Shaping a minibinder for a Bacillota DNA polymerase subunit beta

A tyrosine stands out from a helix on the target, DNA polymerase subunit beta from Bacillota, with glutamates beside it and a hydrophobic patch and a cluster of aspartates nearby. A 90-residue helical minibinder lays its second helix across this site. Every structure and outcome here is computed, and none comes from a binding experiment.

The target sequence: MNCQIFKQRMIIMLTPDEKKKYASGWTKRLKEKETKIKQNHKKALDKAIKIAEILKSKYGVEKVVLFGSIASGKFWEHSDIDIAVYGIDEERYMDIIWEASQLASPFKVDLVPIEKISDKLKRKIENEGMKL

The starting binder: MSLEELEKELEELEKELIELEKEIKVLDEKLEDALDEILKMKKEGAPEEEIRKARQKAIKISFAYNERRIIARMVKDEIREVVFKIAALQ

Here is the predicted structure of the unmutated complex.
Amino acid sequence: MNCQIFKQRMIIMLTPDEKKKYASGWTKRLKEKETKIKQNHKKALDKAIKIAEILKSKYGVEKVVLFGSIASGKFWEHSDIDIAVYGIDEERYMDIIWEASQLASPFKVDLVPIEKISDKLKRKIENEGMKL
Amino acid sequence: MSLEELEKELEELEKELIELEKEIKVLDEKLEDALDEILKMKKEGAPEEEIRKARQKAIKISFAYNERRIIARMVKDEIREVVFKIAALQ
């Protein structure tokens, strides 16, 4: 029996109440996915806050700005943590990236010194970022 | 914006993303090579000043790599918004 034809015949024979239950199941799955995304967003934000604390206290970073999808509230299932740092000691950059990556796990982190990026990206971060 | 303007913008963004991904791949390879060089120098007992210079090279590559990754994600986000706008017109 062809699955496509069977599904079409099943839908046609549904009562109005059964059609509502079918649609309700779809809506429930969408809400569950949205809830998981919100939970992951909170986890990523908590890790970003922890990273900022370590960068300031251990590495003497002057300011930490969170930007990108995590800061805008448009967080997606596979979003990274995007961080701009002000007043970084460049010789410690590799150590900073390593430690930030460990703290961010399982999320990926990208971290850039504000002093080392293009003016265009710097302005975007300053306009859209969240100071931590 | 009209549908035609949005479709043109989408095409331009997709071309930009392709170029960024090529640059990211090149920078990723360069960064791996620079990190491997540092590891090799440490194993061979190279002078500390030479290791420091190799680390500075890797740091500069890492700055460019991370910046390109960030820009590429911003372009991807913009593509999603343009696609949403196109869908809303239909």

Each mutant carries one substitution in the binder and is compared with the parent, the best design up to that point.

The binder's Arg80 rests against the target's Trp76. What happens with Arg80Tyr, which offers an aromatic ring instead? The mutant scores about level with the parent, which stays. The tyrosine finds no lasting partner, suggesting that the original contact contributes little.

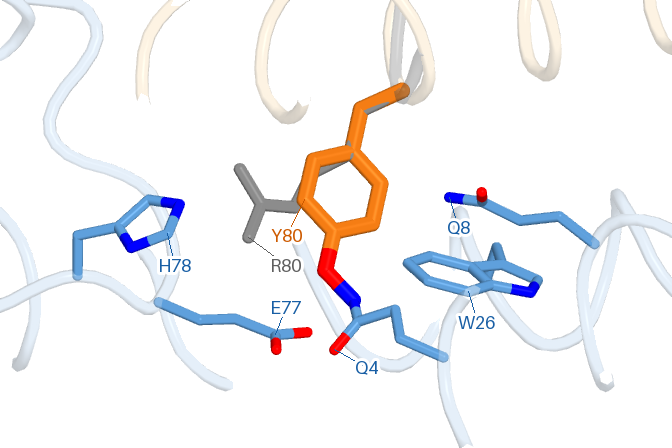
Arg80Tyr near the target's Gln8, Trp26 and His78, with the old binder overlaid on the new pose, the old side chain gray, the new one orange and target residues blue. Dashes in these pictures mark polar contacts in a single prediction; the text counts only contacts that most of the models share.

Arg55 hydrogen bonds to the backbone of the target's Glu91. How does Arg55Ala, which leaves only a methyl group, compare? It is a far poorer predicted binder and is dropped. No reliable placement on the target emerges, so the cause is uncertain: the hydrogen bond, the positive charge and the long side chain all go together.

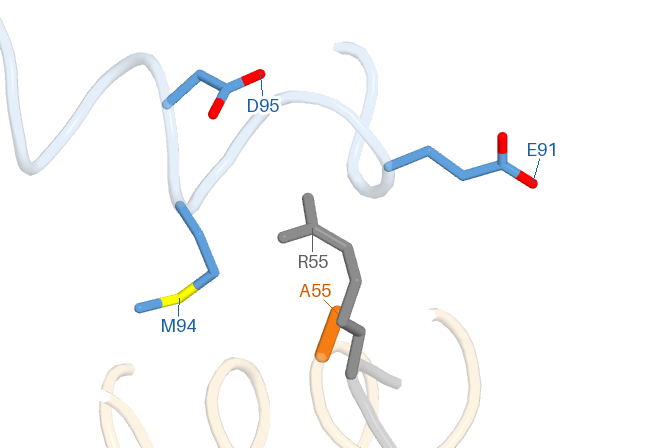
Arg55Ala with the target's Glu91, Met94 and Asp95.

One turn earlier, Arg52 forms a salt bridge with the same target Glu91. What does the shorter, mostly neutral side chain of Arg52His do? The prediction hardly moves, and arginine is kept. Histidine only grazes Glu91, so this salt bridge appears dispensable.

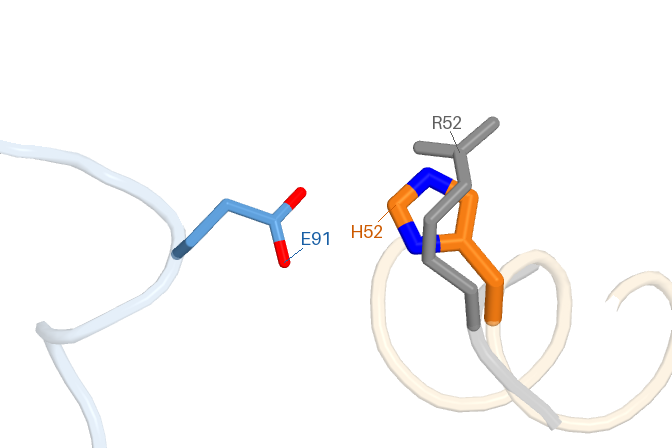
Arg52His and the target's Glu91, with the old binder overlaid on the new pose.

Arg69 makes salt bridges with the target's Asp80 and Asp110. How does Arg69Lys, the same charge on a smaller head group, fare? It roughly ties with the parent and is not adopted. Lysine keeps Asp110 but lets go of Asp80, while the binder's Ile79 meets the target's Ile5. Either positive residue seems to serve here.

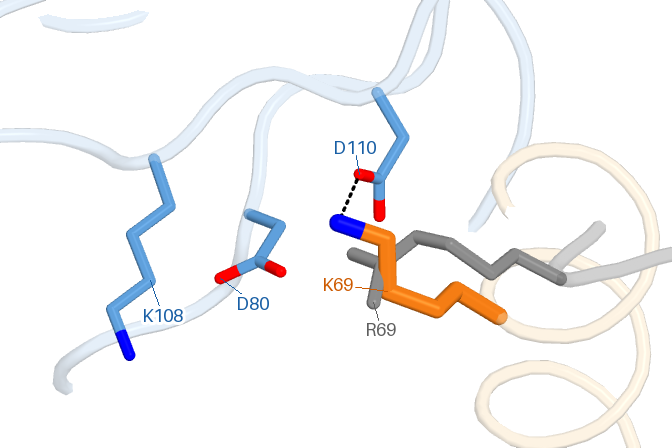
Arg69Lys with the target's Asp80, Lys108 and Asp110.

Asn66 hydrogen bonds to the target's Tyr93. What comes of making it hydrophobic with Asn66Leu? Predicted binding is much the same, and the parent stands. Leucine lies against the target's Asp110 and Val112, and the binder moves. Its Arg69 and Ile70 lose their packing against Asp110, and its Arg55 trades the Glu91 hydrogen bond for contact with the target's Met94. Gains and losses may cancel.

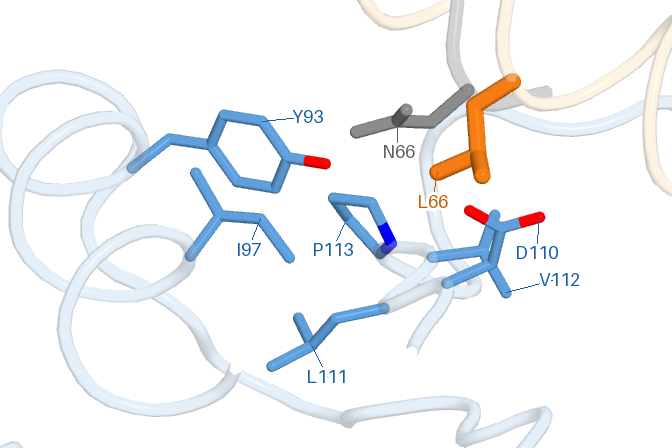
Asn66Leu with the target's Tyr93, Asp110, Leu111 and Val112.

Ser62 sits against the target's Tyr93. What follows when Ser62Gly removes this small side chain? The mutant scores far below the parent and is discarded. The model cannot place it with confidence. Glycine offers the ring little surface and tends to destabilize helices, either of which could be responsible.

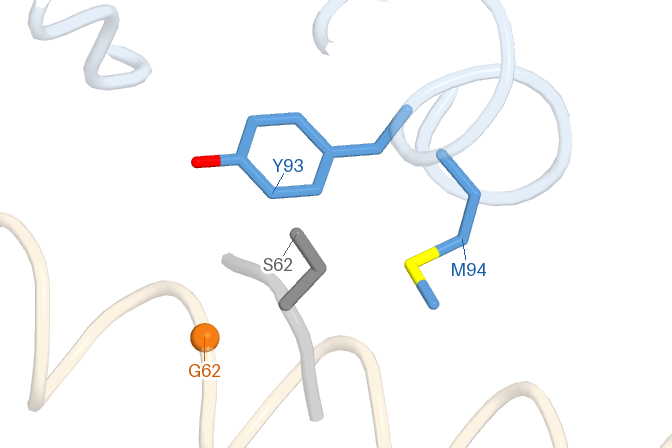
Ser62Gly with the target's Tyr93 and Met94.

Ile59 nestles among the target's Glu91, Tyr93 and Met94. How does the polar Ile59Asn compare? It comes out about even, so isoleucine remains. Asparagine still touches Tyr93 and hydrogen bonds to the backbone of the target's Glu90. The binder's Ser62 gains a hydrogen bond to Tyr93, while its Arg55 loses the one to Glu91. New polar contacts plausibly offset the lost packing.

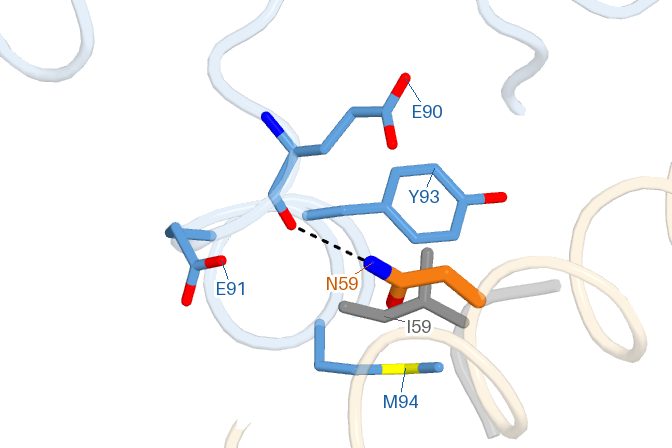
Ile59Asn with the target's Glu90, Glu91, Tyr93 and Met94.

Back at Arg55, with its hydrogen bond to the target's Glu91 backbone, what does the charge reversal Arg55Glu bring? It scores far below the parent and is rejected. As with alanine, no dependable complex is predicted. Both substitutions remove a positive charge near an acidic stretch of the target, which may matter more than the hydrogen bond, since Asn66Leu and Ile59Asn lose that bond without penalty.

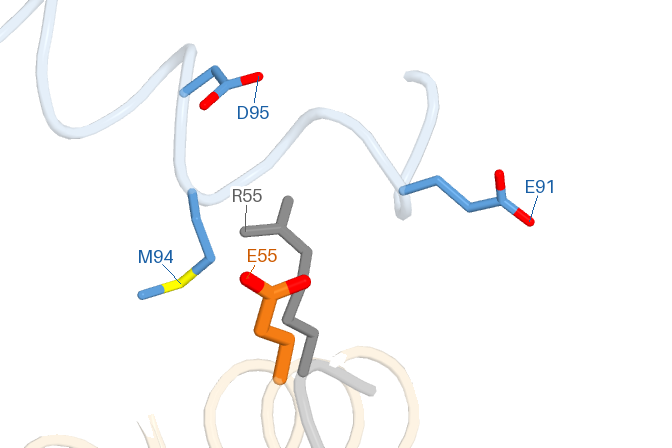
Arg55Glu with the target's Glu91, Met94 and Asp95.

Ser62, against the target's Tyr93, can also be made longer and charged. What is the effect of Ser62Glu? This is a poorer predicted binder, and serine stays. Glutamate touches and hydrogen bonds to Tyr93, but the binder is displaced. Its Arg55 and Asn66 lose their hydrogen bonds, and its Ile59 leaves the target's Met94. Taken with glycine, this suggests the spot suits a side chain that is present but small.

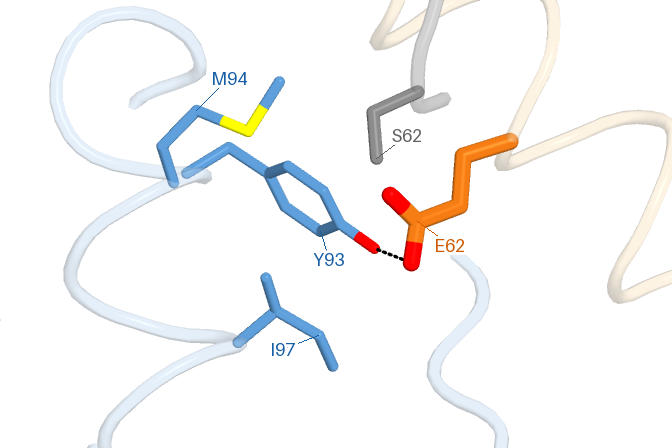
Ser62Glu with the target's Tyr93, Met94 and Ile97.

Asn66 still holds its hydrogen bond to the target's Tyr93. What if Asn66Ala cuts it back to a methyl group? The mutant is a better predicted binder and becomes the parent. Alanine only brushes the target's Tyr93, Asp110, Leu111 and Val112, and the binder settles differently. Since leucine brings no gain, small size is a likelier reason than hydrophobicity, perhaps helped by alanine's preference for helices.

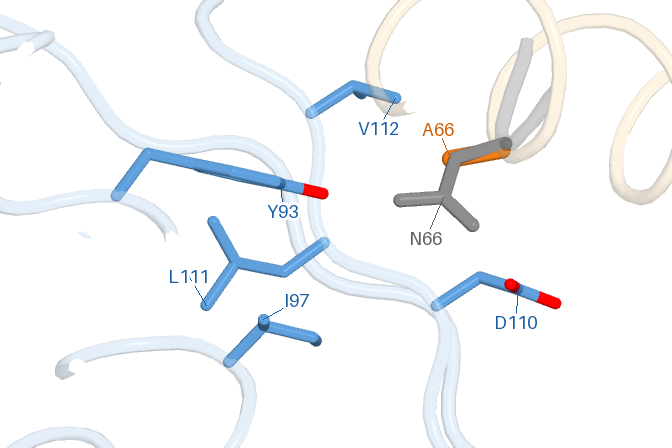
Asn66Ala with the target's Tyr93, Asp110, Leu111 and Val112.

Ile70 reaches the target's Phe67, Asp110, Val112 and Leu121. What does the same trimming do here, in Ile70Ala? It scores below the new parent, so isoleucine is retained. Alanine reaches only Phe67, and the binder's Glu67 loses touch with Leu121. Although the binder's Arg73 adds packing against the target's Asp82 and Asp110, the hydrophobic patch is probably left underfilled.

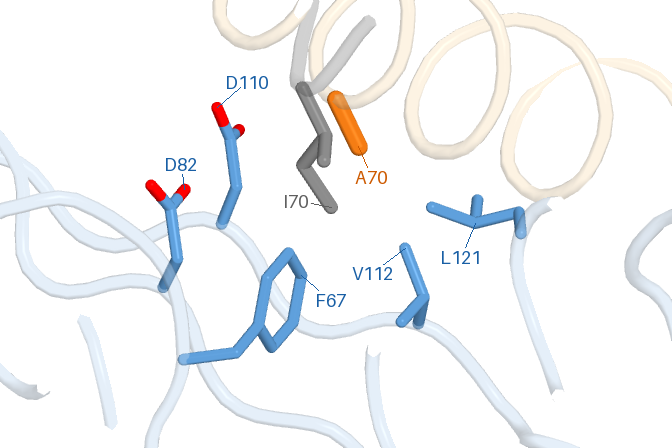
Ile70Ala with the target's Phe67, Asp110, Val112 and Leu121.

Lys60 has no regular partner on the target. What comes of reversing its charge with Lys60Asp? The prediction is essentially unchanged, and lysine stays. Aspartate lies near the like charge of the target's Glu90, while the binder's Gln56 gains a hydrogen bond to that glutamate. Any repulsion appears mild or compensated.

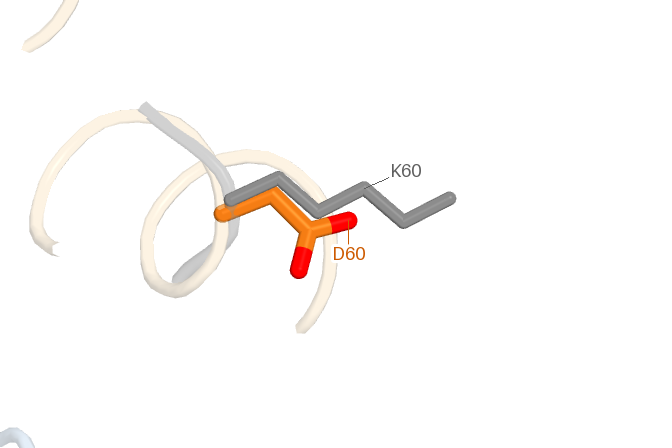
Lys60Asp, with the old binder overlaid on the new pose and no target residue close enough to draw.

Val75 also makes no consistent contact with the target. How does Val75Thr, similar in shape but more polar, fare? It scores alongside the parent and is not kept. Threonine likewise stays clear of the target, which probably explains the tie, and a contact between the binder's Ile79 and the target's Ile5 brings no evident gain.

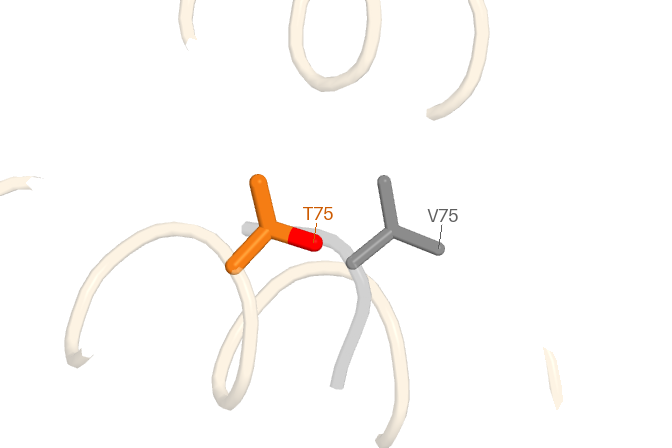
Val75Thr, with no target residue close enough to draw.

Gln56 just skims the target's Glu91. What happens when Gln56Arg puts a positive charge there? The mutant is neither a better nor a poorer predicted binder, so glutamine remains. Arginine does form a salt bridge with Glu91. As at binder position 52, such a bridge seems worth little, perhaps because water competes for both charges.

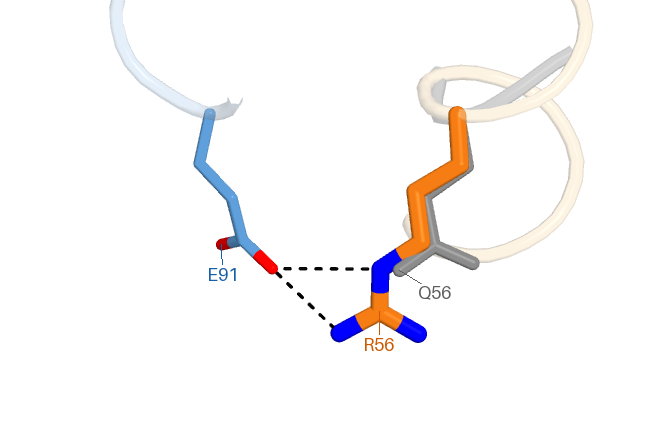
Gln56Arg with the target's Glu91.

In the current parent, Ile59 touches the target's Glu91 and Met94. What does Ile59Lys make of the acidic surroundings? It scores below the parent and is set aside. Lysine forms a salt bridge with the target's Glu90 and meets Tyr93, but the binder shifts. Its Ser62 leaves Tyr93, its Phe63 leaves Glu90, and its Glu67 loses a hydrogen bond to the target's Ser118. Because asparagine was tolerated in the earlier parent, length or charge is a likelier problem than polarity.

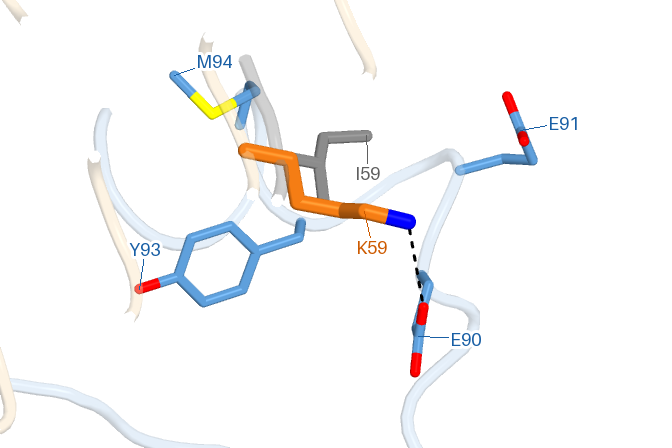
Ile59Lys with the target's Glu90, Glu91, Tyr93 and Met94.

The binder's Met74 lies against the target's Phe67, Leu121 and Lys124. How does the shorter, branched Met74Leu compare? The two are about equal in predicted binding, and methionine stays. Leucine holds only Lys124. The binder's Glu67 slips from Leu121, and its Gln56 gains a hydrogen bond to the target's Glu91. The contacts do not clearly explain why the lost packing costs so little.

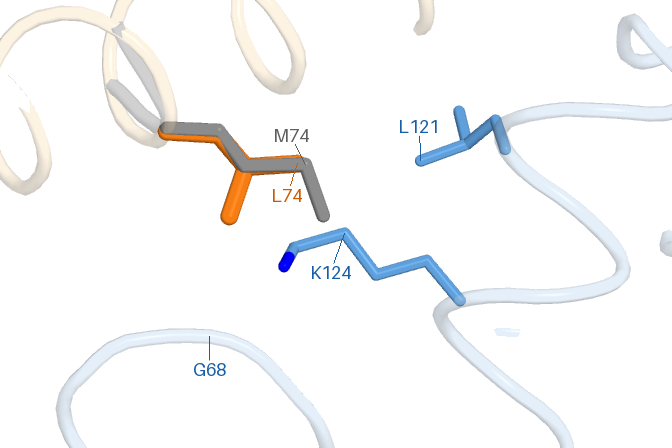
Met74Leu with the target's Gly68, Leu121 and Lys124.

Glu81 forms a salt bridge with the target's Lys74. What does neutralizing it through Glu81Gln change? The mutant scores about the same, leaving the parent in place. Glutamine makes only glancing contact with Lys74, so this charge pair near the end of the helix looks optional.

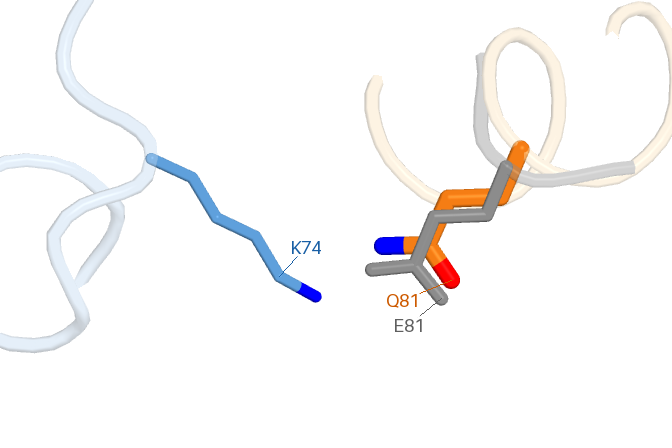
Glu81Gln with the target's Lys74.

Phe63 presses against the target's Glu90, Tyr93, Pro113 and Lys116. What results when Phe63Ile replaces the ring with a compact branched side chain? It scores above the parent and is carried forward. Isoleucine keeps Tyr93, Pro113 and Lys116 and gives up Glu90. It may fit this space more comfortably, or spare the carboxylate a bulky nonpolar neighbor, though the contacts do not settle which.

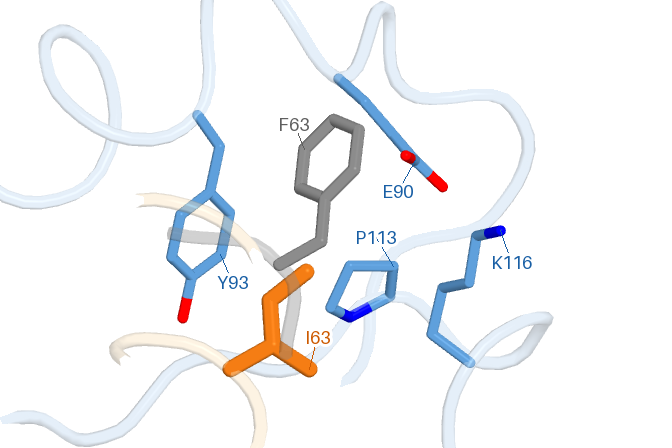
Phe63Ile with the target's Glu90, Tyr93, Pro113 and Lys116.

The best design overall is Phe63Ile/Asn66Ala, a far better predicted binder than the start, with a confidently modelled interface.

Its sequence: MSLEELEKELEELEKELIELEKEIKVLDEKLEDALDEILKMKKEGAPEEEIRKARQKAIKISIAYAERRIIARMVKDEIREVVFKIAALQ

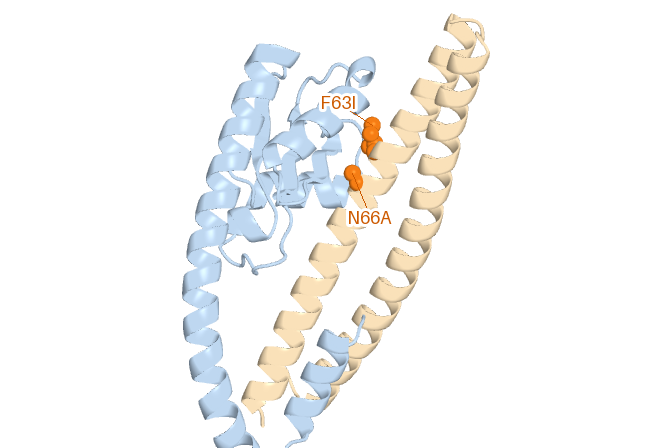
The final complex, with the target pale blue, the binder pale orange and the side chains that differ from the start as orange spheres.

What, then, does this target want? The predictions favor modest side chains around its Tyr93: isoleucine at binder position 63, serine at 62 and alanine at 66, with isoleucine at 59, where asparagine is also tolerated. They favor a full-sized hydrophobic residue at 70 to cover the target's Phe67, Val112 and Leu121. They also favor keeping the binder's Arg55, even though it has no steady target contact in the final model.

In that model the binder's Arg69 and Arg73 face the target's aspartate cluster, and its Glu67 hydrogen bonds to the target's Ser118. Lysine can serve at 69, while 67 and 73 are untested. Binder positions 52, 56, 60, 74, 75, 80 and 81 each accept the substitution tried.

The predictions argue against alanine or glutamate at 55, glycine or glutamate at 62, lysine at 59 and alanine at 70. On this surface they favor a comfortable fit over an extra salt bridge or hydrogen bond, especially one that pushes the helix out of place.